The site on this M67 family metallopeptidase, from a Thermoplasmata archaeon, posed a mixed chemical problem. A group of aromatic and proline side chains lay alongside an acidic helix and a loop of mostly small, polar residues. A binder covering such a surface has to bury the rings without leaving the charges and backbone groups stripped of water and short of partners.

The target sequence was: MTVAHLASGLMEEIAHHGEETYPDECCGFLVGTADNDDRHVTRIERAANEYEGERRRRFVIRPEELQRVEDGLEGTSLFVLGFYHSHPDHPARPSTFDQDHAWPWYVYLVQNVERGRAGEIGAFELEAEAREFRAIPLRSAAPLRTSL

The starting design, a helical minibinder of 75 residues, was: MTKEEKYELLERIEATVNYLHKEGLIADADYTNHKLSLKPLYAFVKSGLSLEPFLWFKNTLVGRIERAVERKKAQ

All structures and outcomes described here were predicted computationally, and none was tested by experiment. Each mutant was made from, and compared with, the best design up to that point, called the parent. Changes were always in the binder, which met the target through its second and third helices.

## Mutant 1: Ala29

Changing Ala29 to Glu left computed binding about where it was. On the second helix, the alanine had rested against Thr76 and Ser77 in the target's polar loop. Glutamate only grazed Thr76, and binder Thr32 also came away from Ser77, so these small contacts seemed to contribute little. The change was not kept.

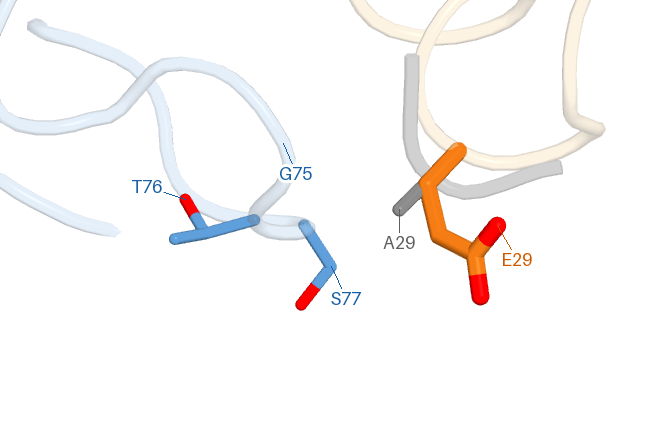
Ala29 to Glu beside target Gly75, Thr76 and Ser77, with the old side chain gray, the new one orange and the target's residues blue. Dashes in these pictures mark polar contacts in a single prediction; only those that persist from model to model count as bonds in the text.

## Mutant 2: Asp30 and Phe44

Asp30 to Phe, together with Phe44 to Met, ranked far lower and was discarded. Asp30 had hydrogen-bonded to the backbone of target Gly75, whereas phenylalanine found no lasting partner. Farther along the second helix, Met44 kept target Trp103 and Pro104 but lost Tyr106. Binder Ala29 and Thr32 also left the polar loop. Either change, or both, could have caused the drop.

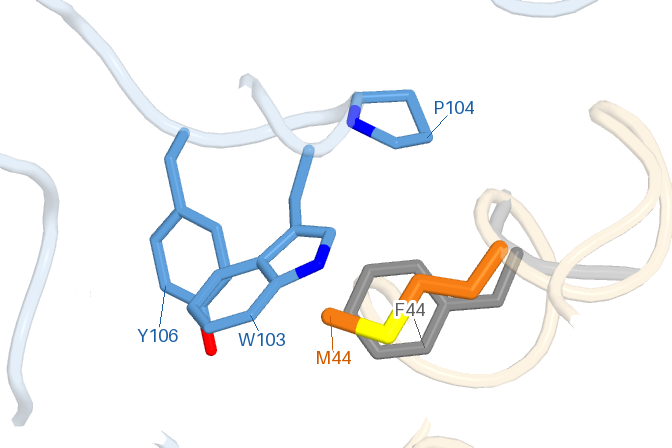
Phe44 to Met, with target Trp103, Pro104 and Tyr106.

## Mutant 3: Phe57

With Phe57 to Leu, on the third helix, the ranking hardly moved and the parent stayed. The ring had reached target Pro63, Leu66 and Trp103, while the smaller leucine held only Trp103. Binder Phe44 and Trp56 lost target Tyr106 and Glu64, respectively. A new contact between binder Leu49 and target Arg131 may have offered some compensation.

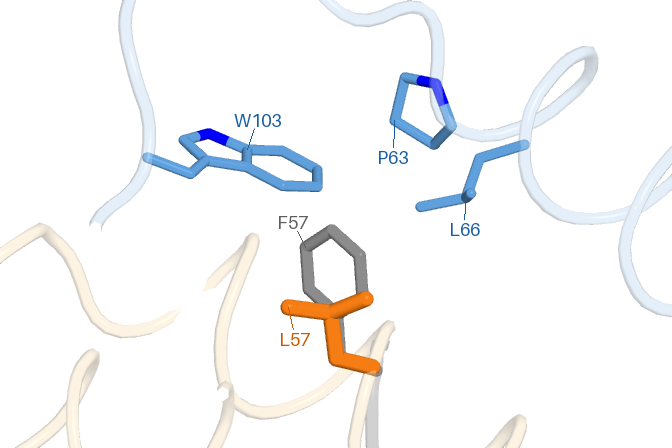
Phe57 to Leu among target Pro63, Leu66 and Trp103.

## Mutant 4: Lys39

Lys39 to Arg made no appreciable difference to the modelled interaction and was not carried forward. Both side chains extended from the second helix to lie against target Trp105. Each offers an indole ring a long aliphatic stem and a positive tip, which probably made them interchangeable.

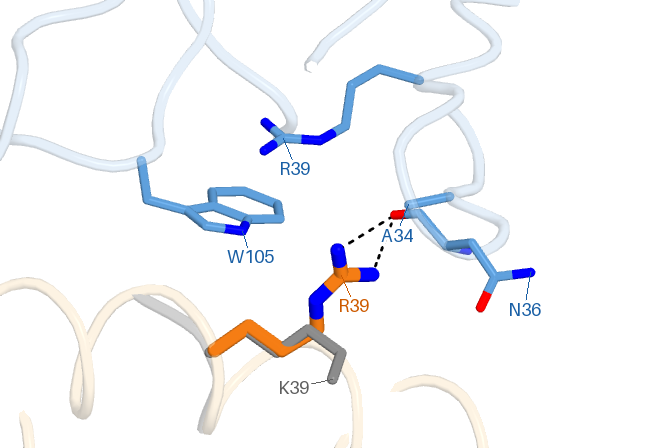
Binder Lys39 to Arg, near the target's Ala34, Asn36, Arg39 and Trp105.

## Mutant 5: Arg67

Computed binding went down with Arg67 to Leu, and the parent was retained. From the third helix, arginine had formed salt bridges with target Asp71 and Glu74, but leucine merely brushed Glu74. Binder Ala29 and Thr32 lost their loop contacts, although Asn33 gained a hydrogen bond to the backbone of target Thr76. A purely hydrocarbon side chain was probably a poor neighbour for the carboxylates.

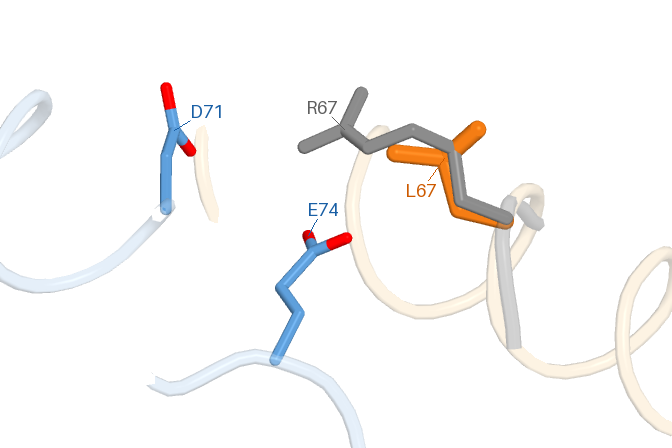
Arg67 to Leu, opposite target Asp71 and Glu74.

## Mutant 6: Ala29

Ala29 to Ser ranked level with the parent and was set aside. Serine skimmed target Gly75 and Thr76, in place of alanine's closer fit against Thr76 and Ser77. Binder Asn33 gained the hydrogen bond to the target's Thr76 backbone, while binder Thr32 lost target Ser77 and binder Pro40 lost target Phe79. These shifts apparently cancelled or mattered little.

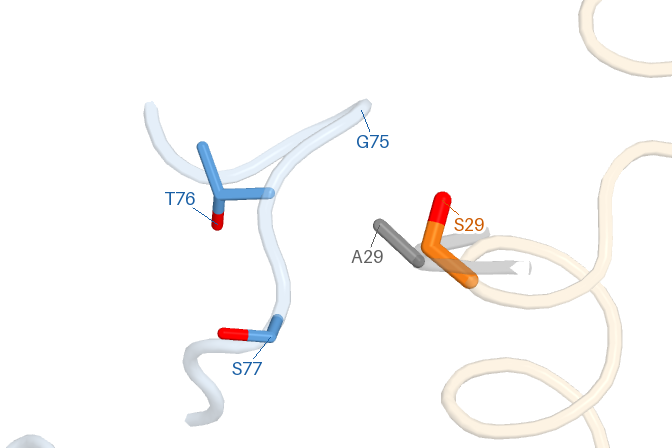
Ala29 to Ser, next to target Gly75, Thr76 and Ser77.

## Mutant 7: Pro53

The modelled interaction got stronger with Pro53 to Leu, and this mutant became the parent. The proline, early in the third helix, had made no consistent contact with the target, and leucine only just reached target Pro63. So light a touch did not readily explain the gain. Leucine may have extended the nonpolar face or altered how the start of the helix settled.

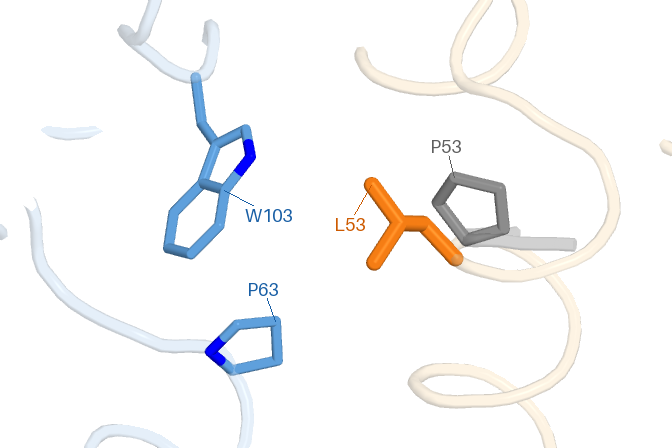
Pro53 to Leu, with target Pro63 and Trp103.

## Mutant 8: Trp56

On the Leu53 parent, Trp56 to Phe gave much the same computed binding and was not adopted. This third-helix position kept its contacts with target Pro63 and Glu64 and added Gln67, while binder Leu53 settled more closely on Pro63. The smaller ring seemed sufficient to cover this part of the target helix.

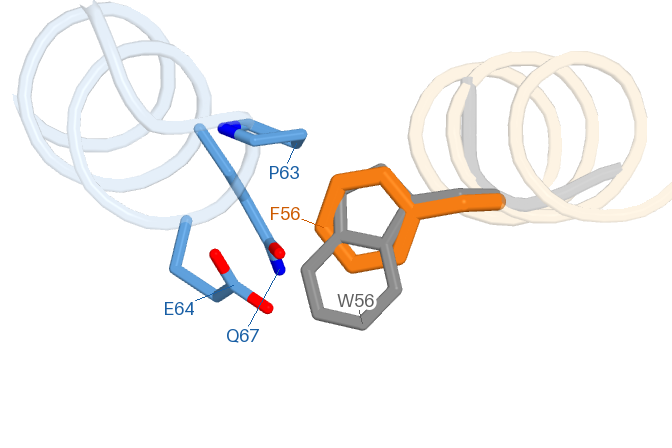
Trp56 to Phe, alongside target Pro63, Glu64 and Gln67.

## Mutant 9: Phe44 and Leu49

Combining Phe44 to Asn with Leu49 to Gln left the ranking essentially unchanged, so the parent stood. Asn44 retained target Pro104 but gave up Trp103 and Tyr106. In the binder's connecting loop, Gln49 grazed target Trp103 just as leucine had. Binder Leu53 closed on target Pro63, and binder Trp56 hydrogen-bonded to target Gln67, perhaps offsetting the losses. In this combination, at least, the ring at 44 was dispensable.

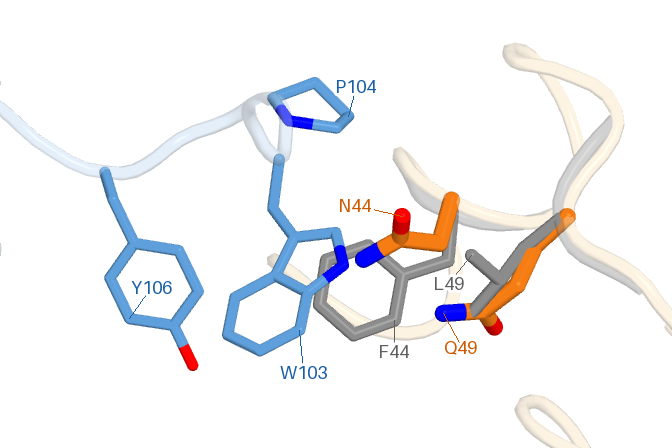
Phe44 to Asn and Leu49 to Gln, with target Trp103, Pro104 and Tyr106.

## Mutant 10: Ala29

Ala29 to Thr neither strengthened nor weakened the modelled interaction noticeably, and alanine stayed. Like serine, threonine traded the fit against target Thr76 and Ser77 for glancing contact with Gly75 and Thr76, and binder Pro40 again lost target Phe79. Position 29 looked like a tolerant edge of the interface.

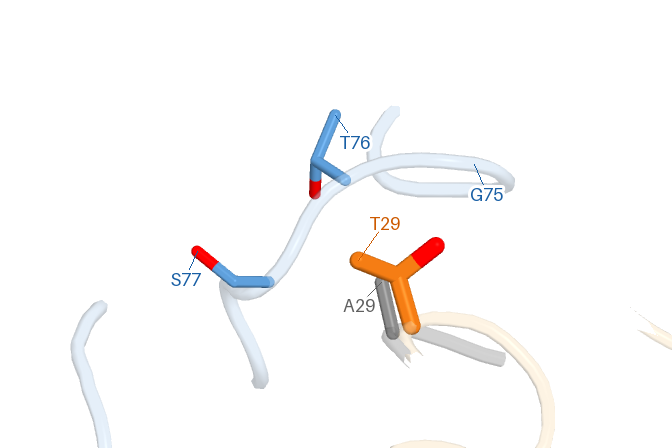
Ala29 to Thr, beside target Gly75, Thr76 and Ser77.

## Mutant 11: Pro40

Pro40 to Tyr sent computed binding sharply down and was rejected. This second-helix proline had nestled among target Phe79, Trp105 and Tyr106. Tyrosine kept Phe79 and Trp105 but lost Tyr106, and a hydrogen bond gained between binder Asn33 and the target's Thr76 backbone did not rescue it. The space between the target's rings was probably too small for a bulky phenol.

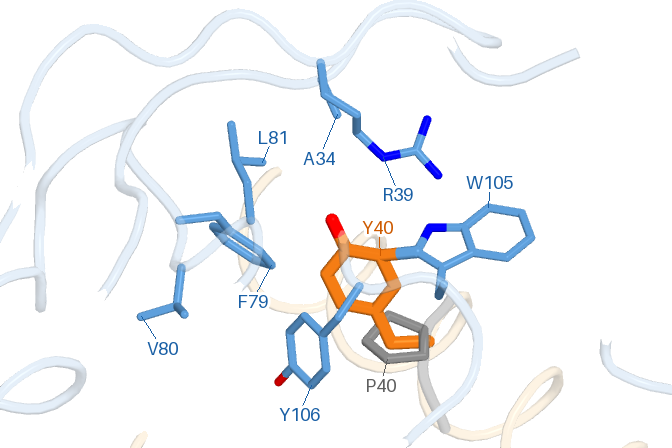
Pro40 to Tyr, with target residues including Phe79, Trp105 and Tyr106.

## Mutant 12: Ala29 and Pro40

Ala29 to Pro, paired with Pro40 to Val, ranked higher, and both joined Leu53 in the new parent. Pro29 touched target Ser77 but no longer Thr76, while Val40 preserved the contacts with target Phe79, Trp105 and Tyr106. Binder Asn33 gained target Phe79 and the Thr76 backbone, and binder Arg64 hydrogen-bonded to the backbone of target Gln67, though binder Lys39 left target Trp105.

Valine is compact and, unlike proline, supplies the backbone NH that the middle of a helix needs; proline is more easily accommodated near the start. That could have seated the helix better, but neither change was tested alone.

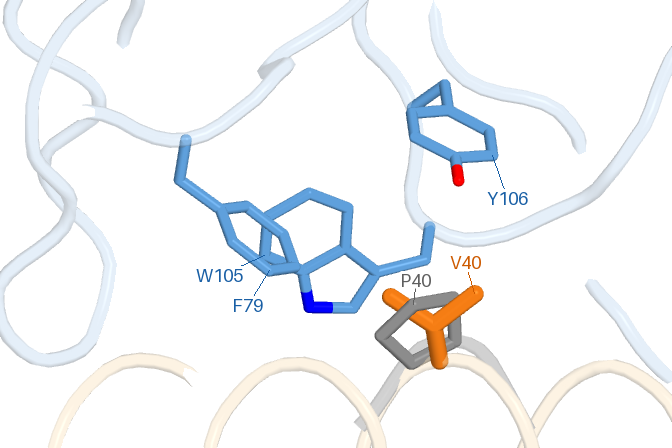
Pro40 to Val, among target Phe79, Trp105 and Tyr106.

## Mutant 13: Leu36 and Phe44

Leu36 to Ala plus Phe44 to Tyr made the modelled interaction much weaker, and neither was kept. On the second helix, Leu36 had spanned target Ala34 and Phe79, whereas alanine reached only Phe79. Tyr44 held target Trp103 and Pro104 but lost Tyr106. Binder Pro29 and Thr32 gained loop contacts, yet Asn33 lost target Thr76 and Phe79, and binder Ser47 lost its hydrogen bond to the target's Ala128 backbone. Reduced burial at 36, an awkward hydroxyl at 44, or both may have shifted the helix.

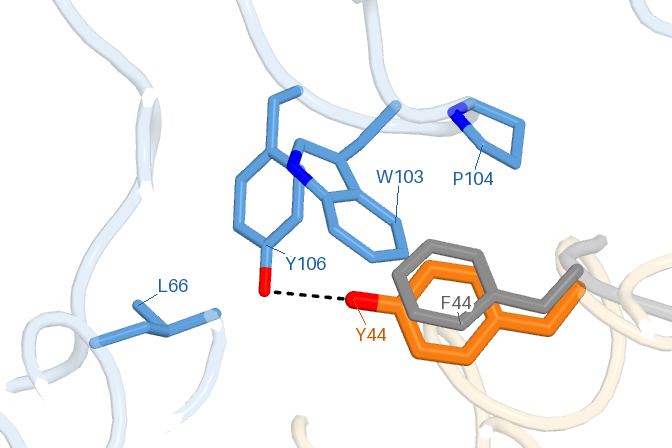
Phe44 to Tyr, with target Leu66, Trp103, Pro104 and Tyr106.

## Mutant 14: Thr60

Computed binding held steady with Thr60 to Lys, leaving the parent in place. Either side chain leaned from the third helix onto target Gln67. Binder Trp56 now touched that glutamine too, and binder Arg64 moved its hydrogen bond from the glutamine's backbone to its side chain. The added charge found no salt bridge, which may be why it brought no benefit.

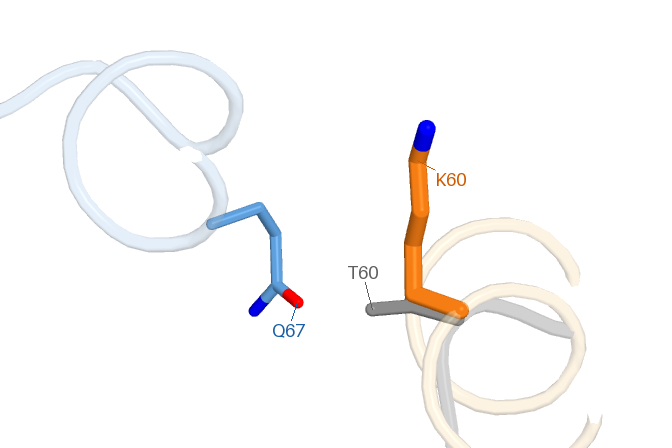
Thr60 to Lys, against target Gln67.

## Mutant 15: Val40 and Arg64

The mutant carrying Val40 to Phe and Arg64 to Tyr ranked much lower and was dropped. It could not be placed reliably on the target, so its contacts were unknown. In the parent, Val40 sat among the target's aromatic rings, and Arg64 formed salt bridges with target Glu70, Asp71 and Glu74. Crowding at 40 would agree with the earlier tyrosine result, but losing the charge at 64 could also have mattered.

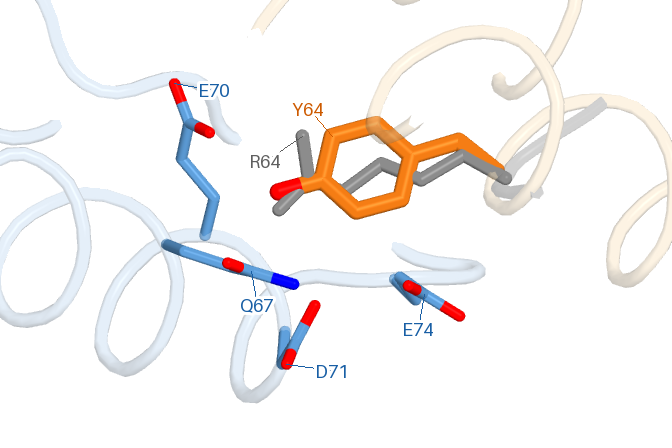
Arg64 to Tyr, superimposed on the parent's pose, with target Gln67, Glu70, Asp71 and Glu74.

## Mutant 16: Trp56 and Arg67

Trp56 to Met with Arg67 to Gln ranked alongside the parent and did not replace it. Methionine kept target Pro63 and exchanged Glu64 for the target's Gln67. The binder's new glutamine lost the salt bridges to target Asp71 and Glu74, only brushing the latter. Binder Thr60 hydrogen-bonded to target Gln67, binder Arg71 met target Gly75, and binder Asp30 came near the like charge of target Glu74. Since leucine at binder position 67 had hurt, polarity may have mattered more than charge there, although the second change and different parent clouded the comparison.

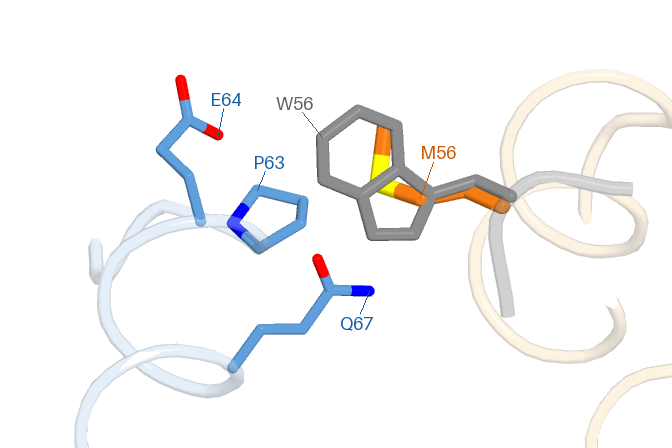
Trp56 to Met, beside target Pro63, Glu64 and Gln67.

## Mutant 17: Pro29

Pro29 to Leu had little effect on the modelled interaction, and proline was retained. Leucine spread across target Gly75, Thr76 and Ser77, where proline had met only Ser77. Meanwhile, binder Arg64 lost its backbone hydrogen bond to target Gln67 and its salt bridge to Glu74, and binder Arg67 lost target Asp71. Better coverage of the loop may have been paid for along the acidic helix.

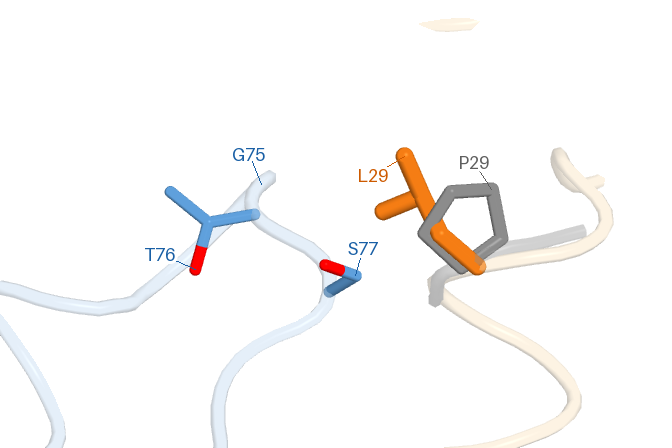
Pro29 to Leu, with target Gly75, Thr76 and Ser77.

## Mutant 18: Asn33 and Ser37

With Asn33 to Leu and Ser37 to Met, computed binding fell steeply, and both were discarded. No trustworthy arrangement of the complex emerged. In the parent's second helix, Asn33 had hydrogen-bonded to the backbone of target Thr76 and Leu78, and both it and Ser37 lay against target Phe79. Leucine's side chain cannot make those bonds, and methionine may have crowded the ring, but their effects could not be separated.

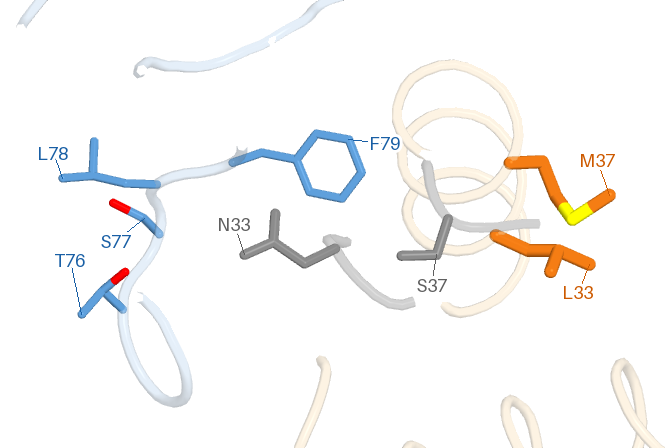
Asn33 to Leu and Ser37 to Met, superimposed on the parent's pose, with target Thr76, Ser77, Leu78 and Phe79.

## The resulting design

The best design was mutant 12, which carried Ala29 to Pro, Pro40 to Val and Pro53 to Leu and ranked far higher than the start, with a confidently predicted interface.

Its sequence was: MTKEEKYELLERIEATVNYLHKEGLIADPDYTNHKLSLKVLYAFVKSGLSLELFLWFKNTLVGRIERAVERKKAQ

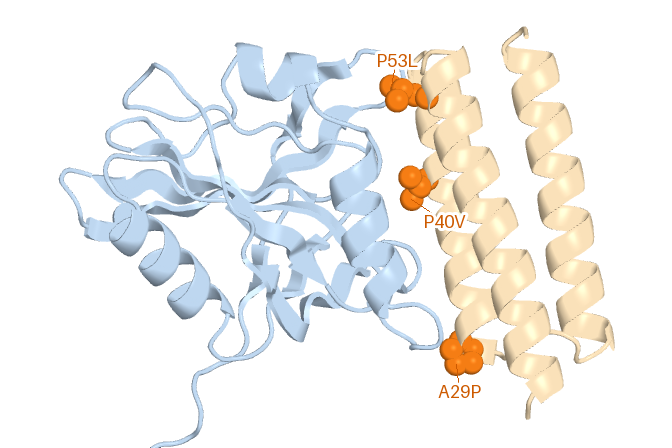
The whole final complex, with the target pale blue, the binder pale orange and the side chains that differ from the start as orange spheres.

Along the binder's second helix, the predictions favored a compact nonpolar residue at 40, such as valine, between target Phe79, Trp105 and Tyr106. They also favored keeping Asn33 to bond with the target's loop backbone, with nonpolar Leu36 and small Ser37 against target Phe79, although that evidence came from paired changes. Position 29 accepted varied side chains. Phenylalanine served at 44, but asparagine was tolerated, so the losses in pairs containing methionine or tyrosine did not establish a need for that ring.

On the third helix, the predictions favored leucine over proline at 53 and accepted nonpolar side chains of different sizes at 56 and 57. Binder Arg64, Arg67 and Arg71 complemented the target's acidic patch, with glutamine apparently acceptable at 67. The clearest things to avoid were a large ring at 40 and a hydrophobic side chain at 67, followed, less certainly, by trading the polar or charged groups at 30, 33 and 64 for greasy or aromatic ones.